# Fitting a minibinder to a tetratricopeptide repeat protein

The surface this binder covers is a mostly helical face of a tetratricopeptide repeat protein from Bradyrhizobium. It mixes aromatic and aliphatic side chains with several arginines and includes a few loop residues.

Target sequence, possibly one domain of the protein: MAAHEYLMGRAAETEGHILEALRLSPRDIVAHVWMHYVGAAKMLLGADAEAAGWLRRSIEANRNFSLAHFWLASALGLLGALDEARTAAKAGLALDPDFTIRRVRSTRRGNHPKVLAGRARLCEGLRMAGVPEG

Starting minibinder, 80 residues: SKEELEKLYEINDKVLEAIASAKPGFAFIAVEGFLSDEEYEALQKEVDEKGLSEEEADELFLEVSKEKSRELIKKLVESQ

Predicted starting complex, target first:
Amino acid sequence: MAAHEYLMGRAAETEGHILEALRLSPRDIVAHVWMHYVGAAKMLLGADAEAAGWLRRSIEANRNFSLAHFWLASALGLLGALDEARTAAKAGLALDPDFTIRRVRSTRRGNHPKVLAGRARLCEGLRMAGVPEG
Amino acid sequence: SKEELEKLYEINDKVLEAIASAKPGFAFIAVEGFLSDEEYEALQKEVDEKGLSEEEADELFLEVSKEKSRELIKKLVESQ
Repeated sequence: MAAHEYLMGRAAETEGHILEALRLSPRDIVAHVWMHYVGAAKMLLGADAEAAGWLRRSIEANRNFSLAHFWLASALGLLGALDEARTAAKAGLALDPDFTIRRVRSTRRGNHPKVLAGRARLCEGLRMAGVPEG
Repeated sequence: SKEELEKLYEINDKVLEAIASAKPGFAFIAVEGFLSDEEYEALQKEVDEKGLSEEEADELFLEVSKEKSRELIKKLVESQ
């Protein structure tokens, strides 16, 4: 209970910092990076619909940012929007053909149980979107 | 400009610090797709060689995340 409320408070604080960064950035050339980070954080917190919204905004700002396409694909998969998820995954693979779920799972440090759970959820969404296992 | 880039770096670090404060390790997950296998292996080697605790490793990964994200930002600005 208290830890959940603390984490939700931190998520709101994170969003506030991102919104301020967007107001301070005079150019779209870097805003997509921070939009991507917000989307990724929302996914790890289980807020898939909010995550998809931020990730679409990231892609609109820069369509060549491959990781945003993959995270959008994951979020859409977890939401059950499978056709859209596959489309996003294909867009990501067009930019990074070697990307696989194994790259996310096996090459990253993350032994903390909550990090492992968040990563597992990310990987399940990628699988639902048709991203190769590797 | 150099001053503009340093301002973007400050914002970048605050964003990643906020994510890391919400959930340790989450900042690194946000940027992990930018690391090569070689860079990741170097991080694992440092953790092992120094016997870093979980908290110390999370701090290392946060600083690496900031550095990597700053590199991305620099490339984007310079490609204008």

All structures and outcomes here come from computation, not experiment. Each variant is made from, and compared with, the best design so far, called the parent sequence.

## 1. N12V/I29G

Problem: Does the N12V/I29G variant lose or gain predicted affinity?

Solution: It loses a great deal. In the parent sequence, Asn12 rests on target Trp34, and Ile29 on target Leu44 and Val115. The variant cannot be placed reliably. Valine removes a polar amide and glycine a whole hydrophobic side chain, so either could be responsible.

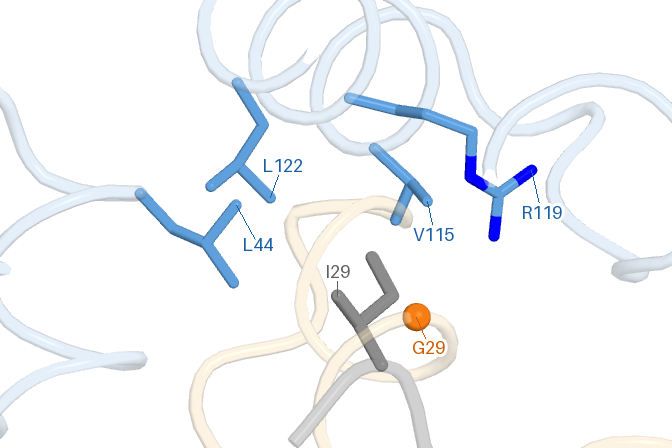
I29G overlaid on the parent's pose near target Leu44 and Val115, with the old side chain gray, the new residue orange and target residues blue. Here and below, any dashes link polar atoms that lie close in one sampled model; only those that persist from model to model count as bonds in the text.

## 2. L16D/D37S

Problem: Should L16D/D37S be avoided?

Solution: Yes, predicted binding drops, and the pose becomes uncertain. Binder Leu16 lies against target Tyr37, whereas binder Asp37 has no steady partner. Putting a charge where leucine meets an aromatic ring seems the likelier cause.

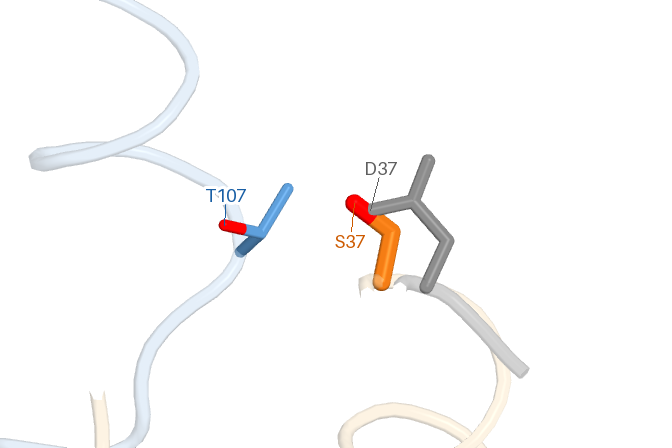
D37S overlaid on the parent's pose, near target Thr107.

## 3. F28E/F34Y

Problem: Compared with the parent sequence, does F28E/F34Y improve predicted binding?

Solution: Yes, it improves, and both changes are carried forward. Binder Phe28 only grazes target Arg109, while its replacement grazes Arg119, in a basic area that plausibly suits glutamate. Binder Tyr34 keeps phenylalanine's contact with target Phe65 and trades Leu67 for Tyr37. Binder Asn12 also gains a hydrogen bond to target Trp34. Neither change can be credited alone.

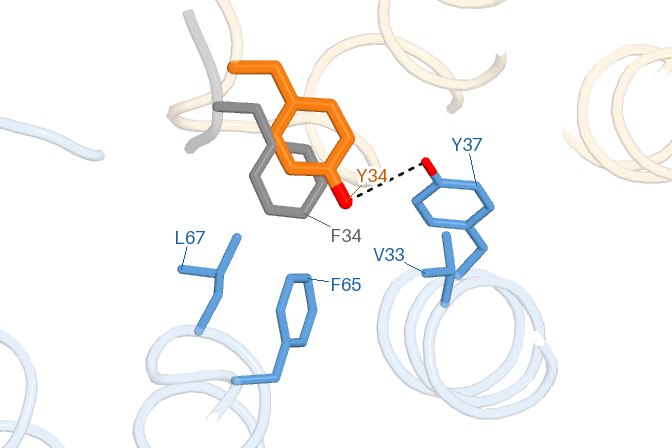
F34Y with target Tyr37, Phe65 and Leu67.

## 4. A30L/V31D

Problem: Is the A30L/V31D variant predicted to bind worse than the parent sequence?

Solution: Yes, it is worse. Binder Ala30 and Val31 both sit against target Tyr37. The new leucine merely brushes target Tyr37 and Ala40, and the aspartate finds no lasting contact. A salt bridge gained between binder Asp37 and target Arg102 apparently cannot repay the lost packing.

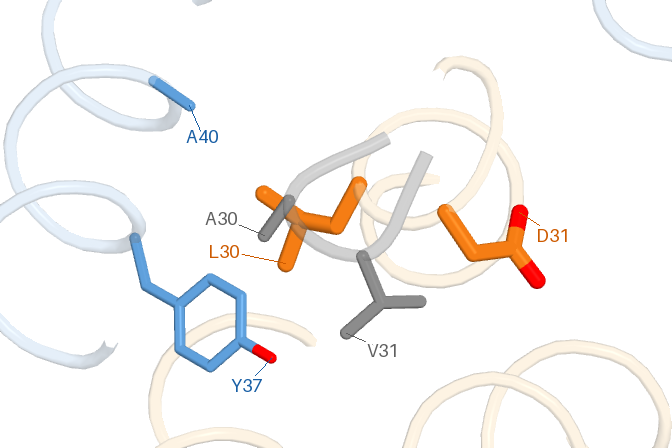
A30L/V31D with target Tyr37 and Ala40.

## 5. K14N/S69F

Problem: Does K14N/S69F raise or lower computed affinity?

Solution: It lowers it sharply, leaving no dependable pose. In the parent sequence, Lys14 touches target His17 and Ser69 hydrogen-bonds to target Tyr37. Phenylalanine cannot make that bond and may crowd the ring, though K14N could contribute.

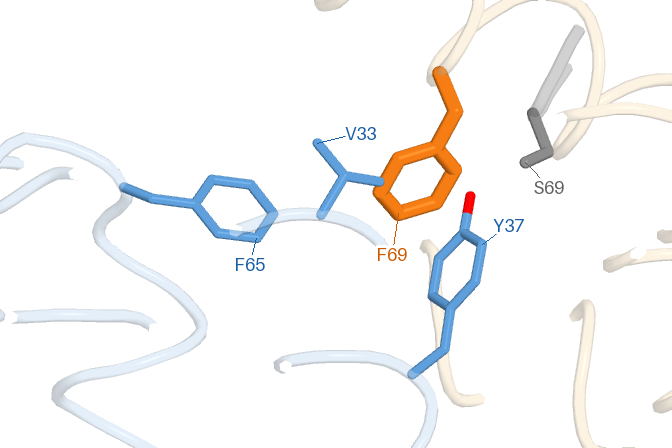
S69F with target Val33, Tyr37 and Phe65.

## 6. N12R/S69A

Problem: Is N12R/S69A a pair to avoid?

Solution: Yes, predicted binding drops steeply, and the binder's placement is unclear. Binder Asn12 and Ser69 hydrogen-bond to target Trp34 and Tyr37, respectively. Arginine is long and charged and alanine lacks a hydroxyl, so both bonds are probably lost.

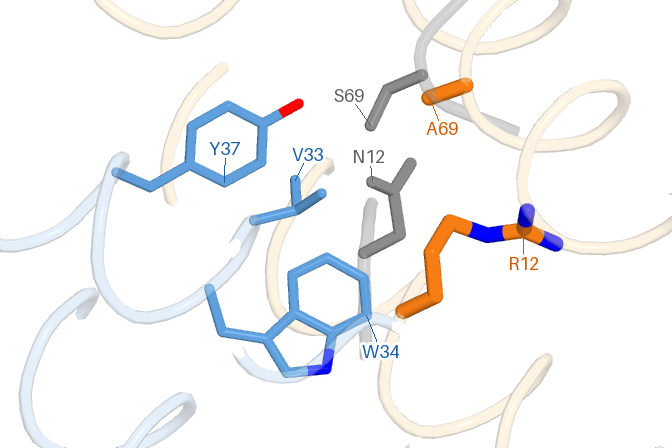
N12R/S69A with target Val33, Trp34 and Tyr37.

## 7. L16P/S21V

Problem: Does the L16P/S21V version improve modelled binding?

Solution: No, it declines greatly, with no reliable complex. Proline may distort the binder's first helix where Leu16 meets target Tyr37. Valine, meanwhile, cannot reproduce a hydroxyl's hydrogen bonding, and binder Ser21 bonds to target Arg10.

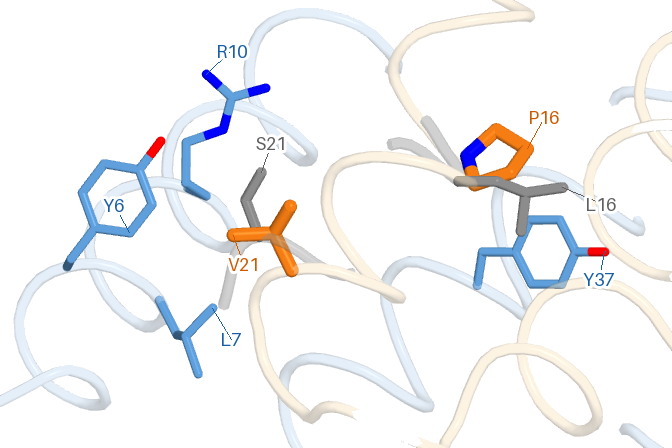
L16P/S21V with target Arg10 and Tyr37.

## 8. N12V/Y34V

Problem: Is N12V/Y34V expected to bind worse than the parent sequence?

Solution: Yes, far worse, and its pose is unresolved. One valine removes the binder amide that bonds to target Trp34, and the other removes the ring lying against target Tyr37 and Phe65. Both losses may matter.

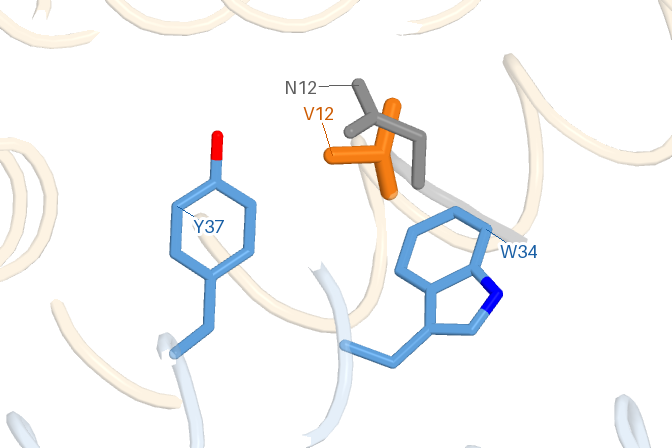
N12V with target Trp34 and Tyr37.

## 9. N12M

Problem: Does the N12M variant lose or gain predicted affinity?

Solution: It loses heavily and has no trustworthy pose. This variant isolates binder position 12. Methionine is longer than asparagine and largely nonpolar, which suggests that target Trp34 favors a compact hydrogen-bonding partner over extra hydrophobic surface.

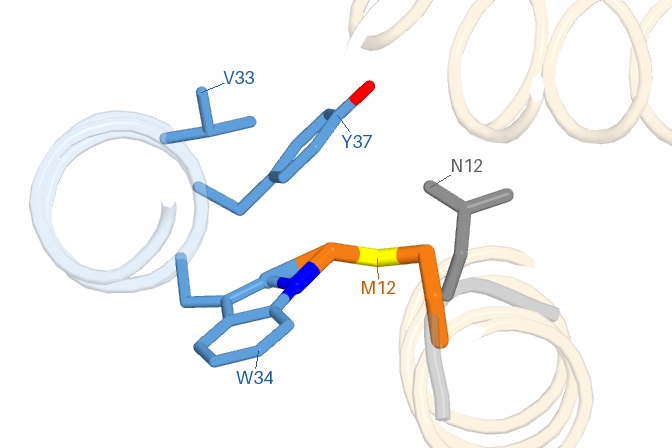
N12M with target Val33, Trp34 and Tyr37.

## 10. A22N

Problem: Should A22N be avoided?

Solution: Not necessarily; it is predicted to be about neutral, and the parent sequence stays. Binder Ala22 skims target Leu7 and Arg10, while asparagine settles against Arg10. Binder contacts with target His17 and Lys114 fade, as does that of binder Tyr34 with target Tyr37, perhaps cancelling any benefit.

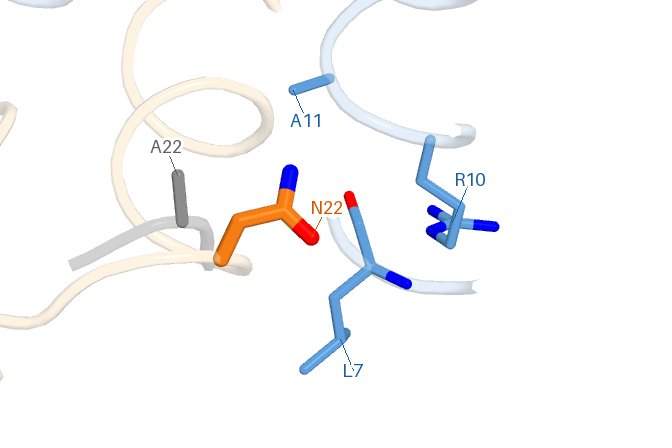
A22N with target Leu7, Arg10 and Ala11.

## 11. Y34W/V77F

Problem: Does Y34W/V77F improve on the parent sequence's predicted binding?

Solution: No, it declines. Tryptophan at binder position 34 keeps target Phe65 but loses Tyr37. Phenylalanine at 77, like the valine before it, only brushes target Ile29. The added bulk seems to buy no useful packing.

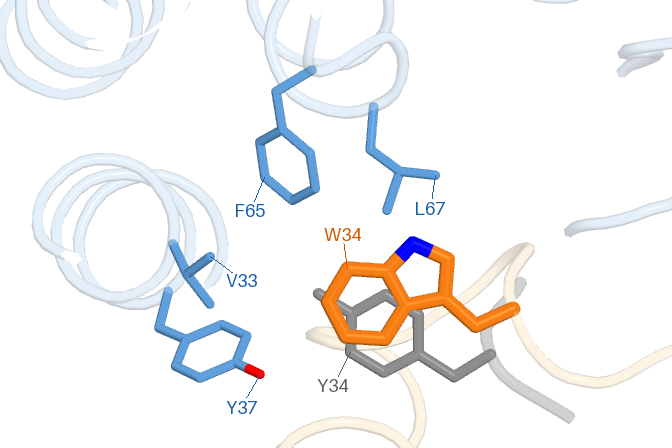
Y34W with target Tyr37, Phe65 and Leu67.

## 12. L16A/E54N

Problem: Is modelled binding worse with L16A/E54N?

Solution: Yes, much worse, with no convincing pose. Binder Glu54 has only glancing contact with target Asn111 and His112. Suspicion therefore falls on binder position 16, where alanine is probably too short to cover target Tyr37 as leucine does.

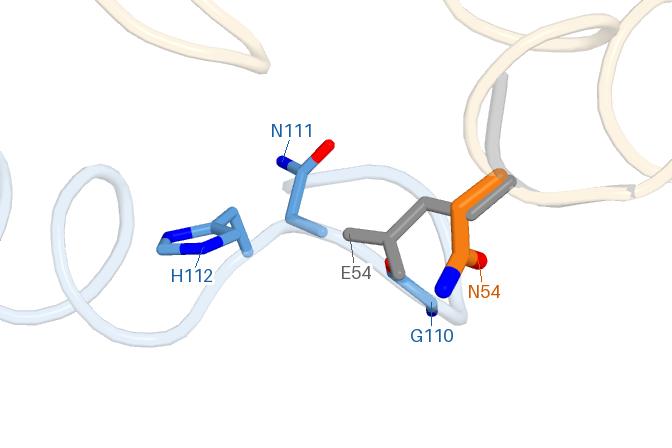
E54N overlaid on the parent's pose, near target Asn111 and His112.

## 13. L16R/E28D

Problem: Does computed affinity rise or fall with L16R/E28D?

Solution: It falls a long way, and the binding geometry is uncertain. Arginine brings a charge to binder Leu16's place against target Tyr37. E28D looks milder, shortening an acid that hardly reaches target Arg119, but its share is unknown.

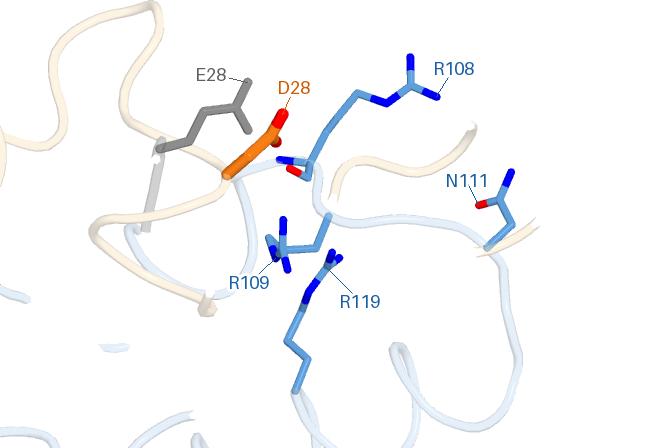
E28D with target Arg108, Arg109 and Arg119.

## 14. I19S/A22T

Problem: Should a designer steer clear of I19S/A22T?

Solution: Yes, predicted binding drops, and no clear pose emerges. Serine probably gives up the hydrophobic contact of binder Ile19 with target Tyr37 and Ala41. Threonine also suits a helix less well than binder Ala22, which lightly touches target Leu7 and Arg10.

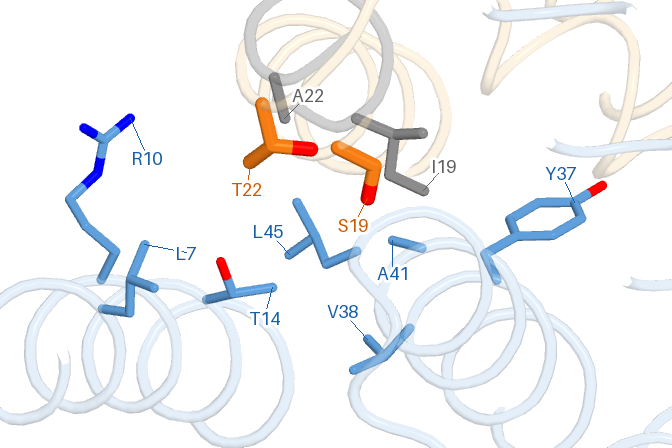
I19S/A22T with target Leu7, Arg10, Tyr37 and Ala41.

## 15. K23A/Q44L

Problem: Does the K23A/Q44L version have improved predicted binding?

Solution: Yes, it does, and both changes join the parent sequence. Binder Lys23 lies against target Leu7 and Lys114, placing two positive charges close together. Alanine instead nestles against target Ala41, Leu44 and Leu45. Binder position 44 only grazes target Arg108 after the change, much as before. Relief of repulsion is a plausible explanation, though K23A is not tested alone.

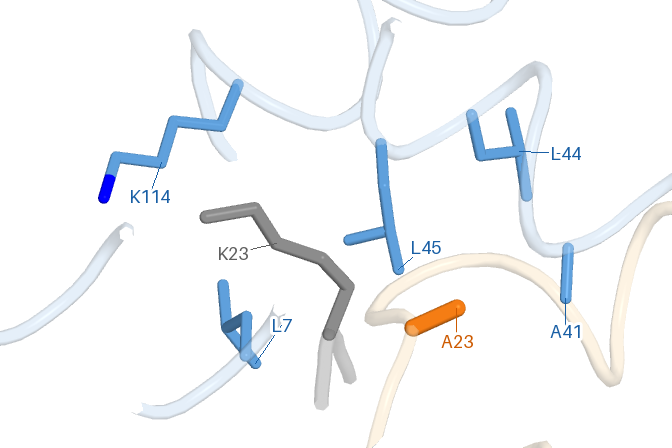
K23A with target Ala41, Leu44, Leu45 and Lys114.

## 16. E28S

Problem: Is the E28S variant predicted to bind worse than the parent sequence?

Solution: Yes, it is worse. In this parent sequence, Glu28 forms a salt bridge with target Arg108. Serine offers a hydrogen bond to target Arg119 instead, but a neutral hydroxyl appears to be a poor substitute for negative charge among these arginines.

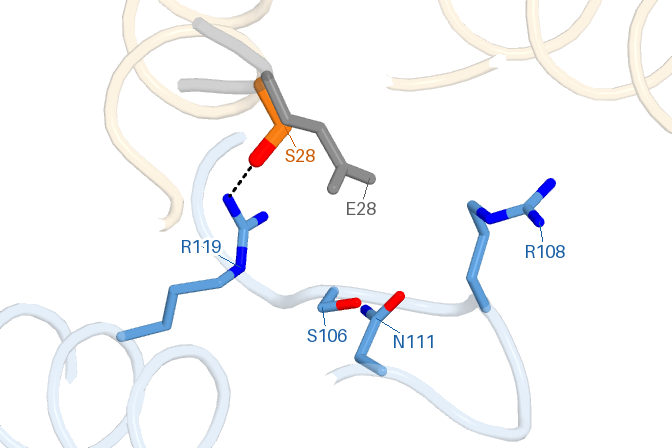
E28S with target Arg108 and Arg119.

## 17. N12Y/I29D

Problem: Does N12Y/I29D gain or lose expected affinity?

Solution: It loses by a wide margin, and the binder cannot be positioned with confidence. Tyrosine puts a large ring where binder Asn12 bonds to target Trp34. Aspartate puts a charge where binder Ile29 meets target Leu44, Trp71 and Arg119. Despite the arginine, that partly hydrophobic site may resist an acid.

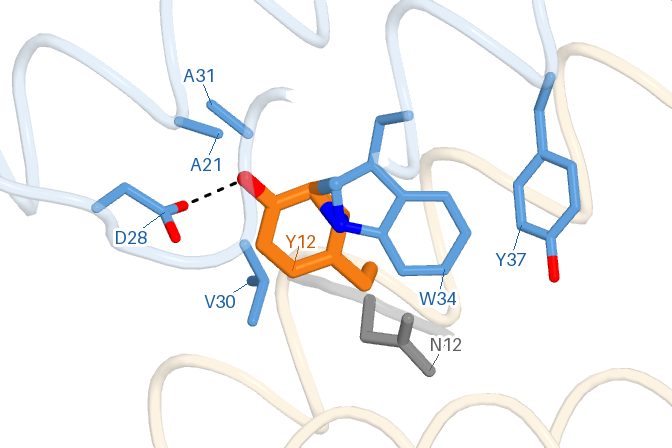
N12Y with target Val30, Trp34 and Tyr37.

## 18. S65L

Problem: Should S65L be avoided?

Solution: No, it greatly boosts predicted binding and is carried forward. Binder Ser65 has no consistent target contact, whereas leucine reaches target Tyr37, probably burying more of that ring. Elsewhere, binder Glu28 gains a salt bridge to target Arg119, and both it and binder Ile29 gain contact with target Val115.

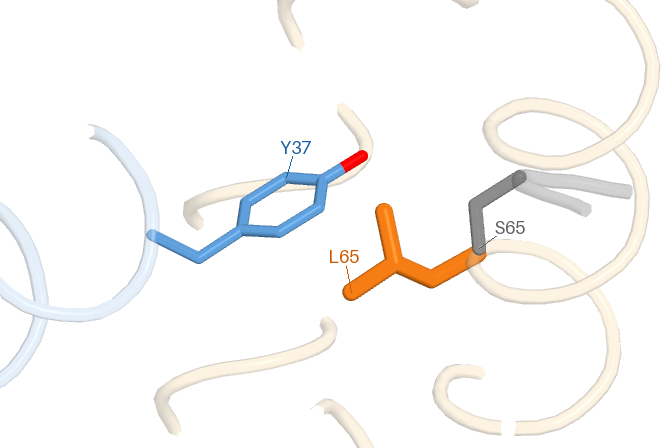
S65L with target Tyr37.

## 19. N12F/L16M

Problem: Is computed binding worse for N12F/L16M than for the parent sequence?

Solution: Yes, far worse. Binder Met16 keeps leucine's contact with target Tyr37. Binder Phe12 touches target Val30, Val33 and Trp34 but lacks asparagine's hydrogen bond, and binder Leu8, Ile11 and Val15 all lose their hold on that tryptophan. The new ring may make its contacts at its neighbors' expense.

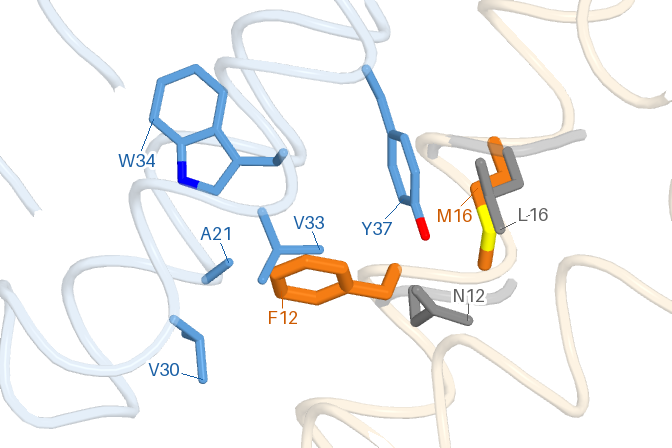
N12F/L16M with target Val30, Val33, Trp34 and Tyr37.

## What this target wants

The best design overall is variant 18, which carries K23A/F28E/F34Y/Q44L/S65L and is predicted to bind far better than the start.

Its sequence: SKEELEKLYEINDKVLEAIASAAPGFAEIAVEGYLSDEEYEALLKEVDEKGLSEEEADELFLEVLKEKSRELIKKLVESQ

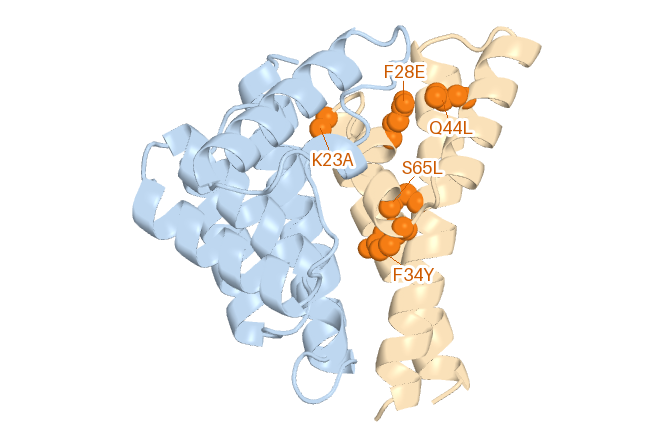
The whole final complex, with the target pale blue, the binder pale orange and side chains that differ from the start as orange spheres.

The predictions favor an interface built around target Trp34 and Tyr37. At the tryptophan, they favor a small hydrogen-bonding Asn12 on the binder, flanked by hydrophobic Leu8, Ile11 and Val15. Every variant replacing Asn12 fares far worse, although only methionine is tested alone.

Around target Tyr37, they favor hydrophobic packing from binder Leu16, Ile19, Phe26 and Leu65, with hydrogen bonds from binder Tyr34 and Ser69. Leu65 has the most direct support, while the others rest on paired changes or modelled contacts.

Beyond these rings, the favored binder has hydrophobic Ile29 against target Leu44, Trp71 and Val115, acidic Glu28 near target Arg108 and Arg119, and small, uncharged Ala23 beside target Leu45. The predictions argue against positive charge next to target Lys114, against replacing Asn12 or Ser69, and against charged, much smaller or helix-breaking residues at the binder's hydrophobic contacts.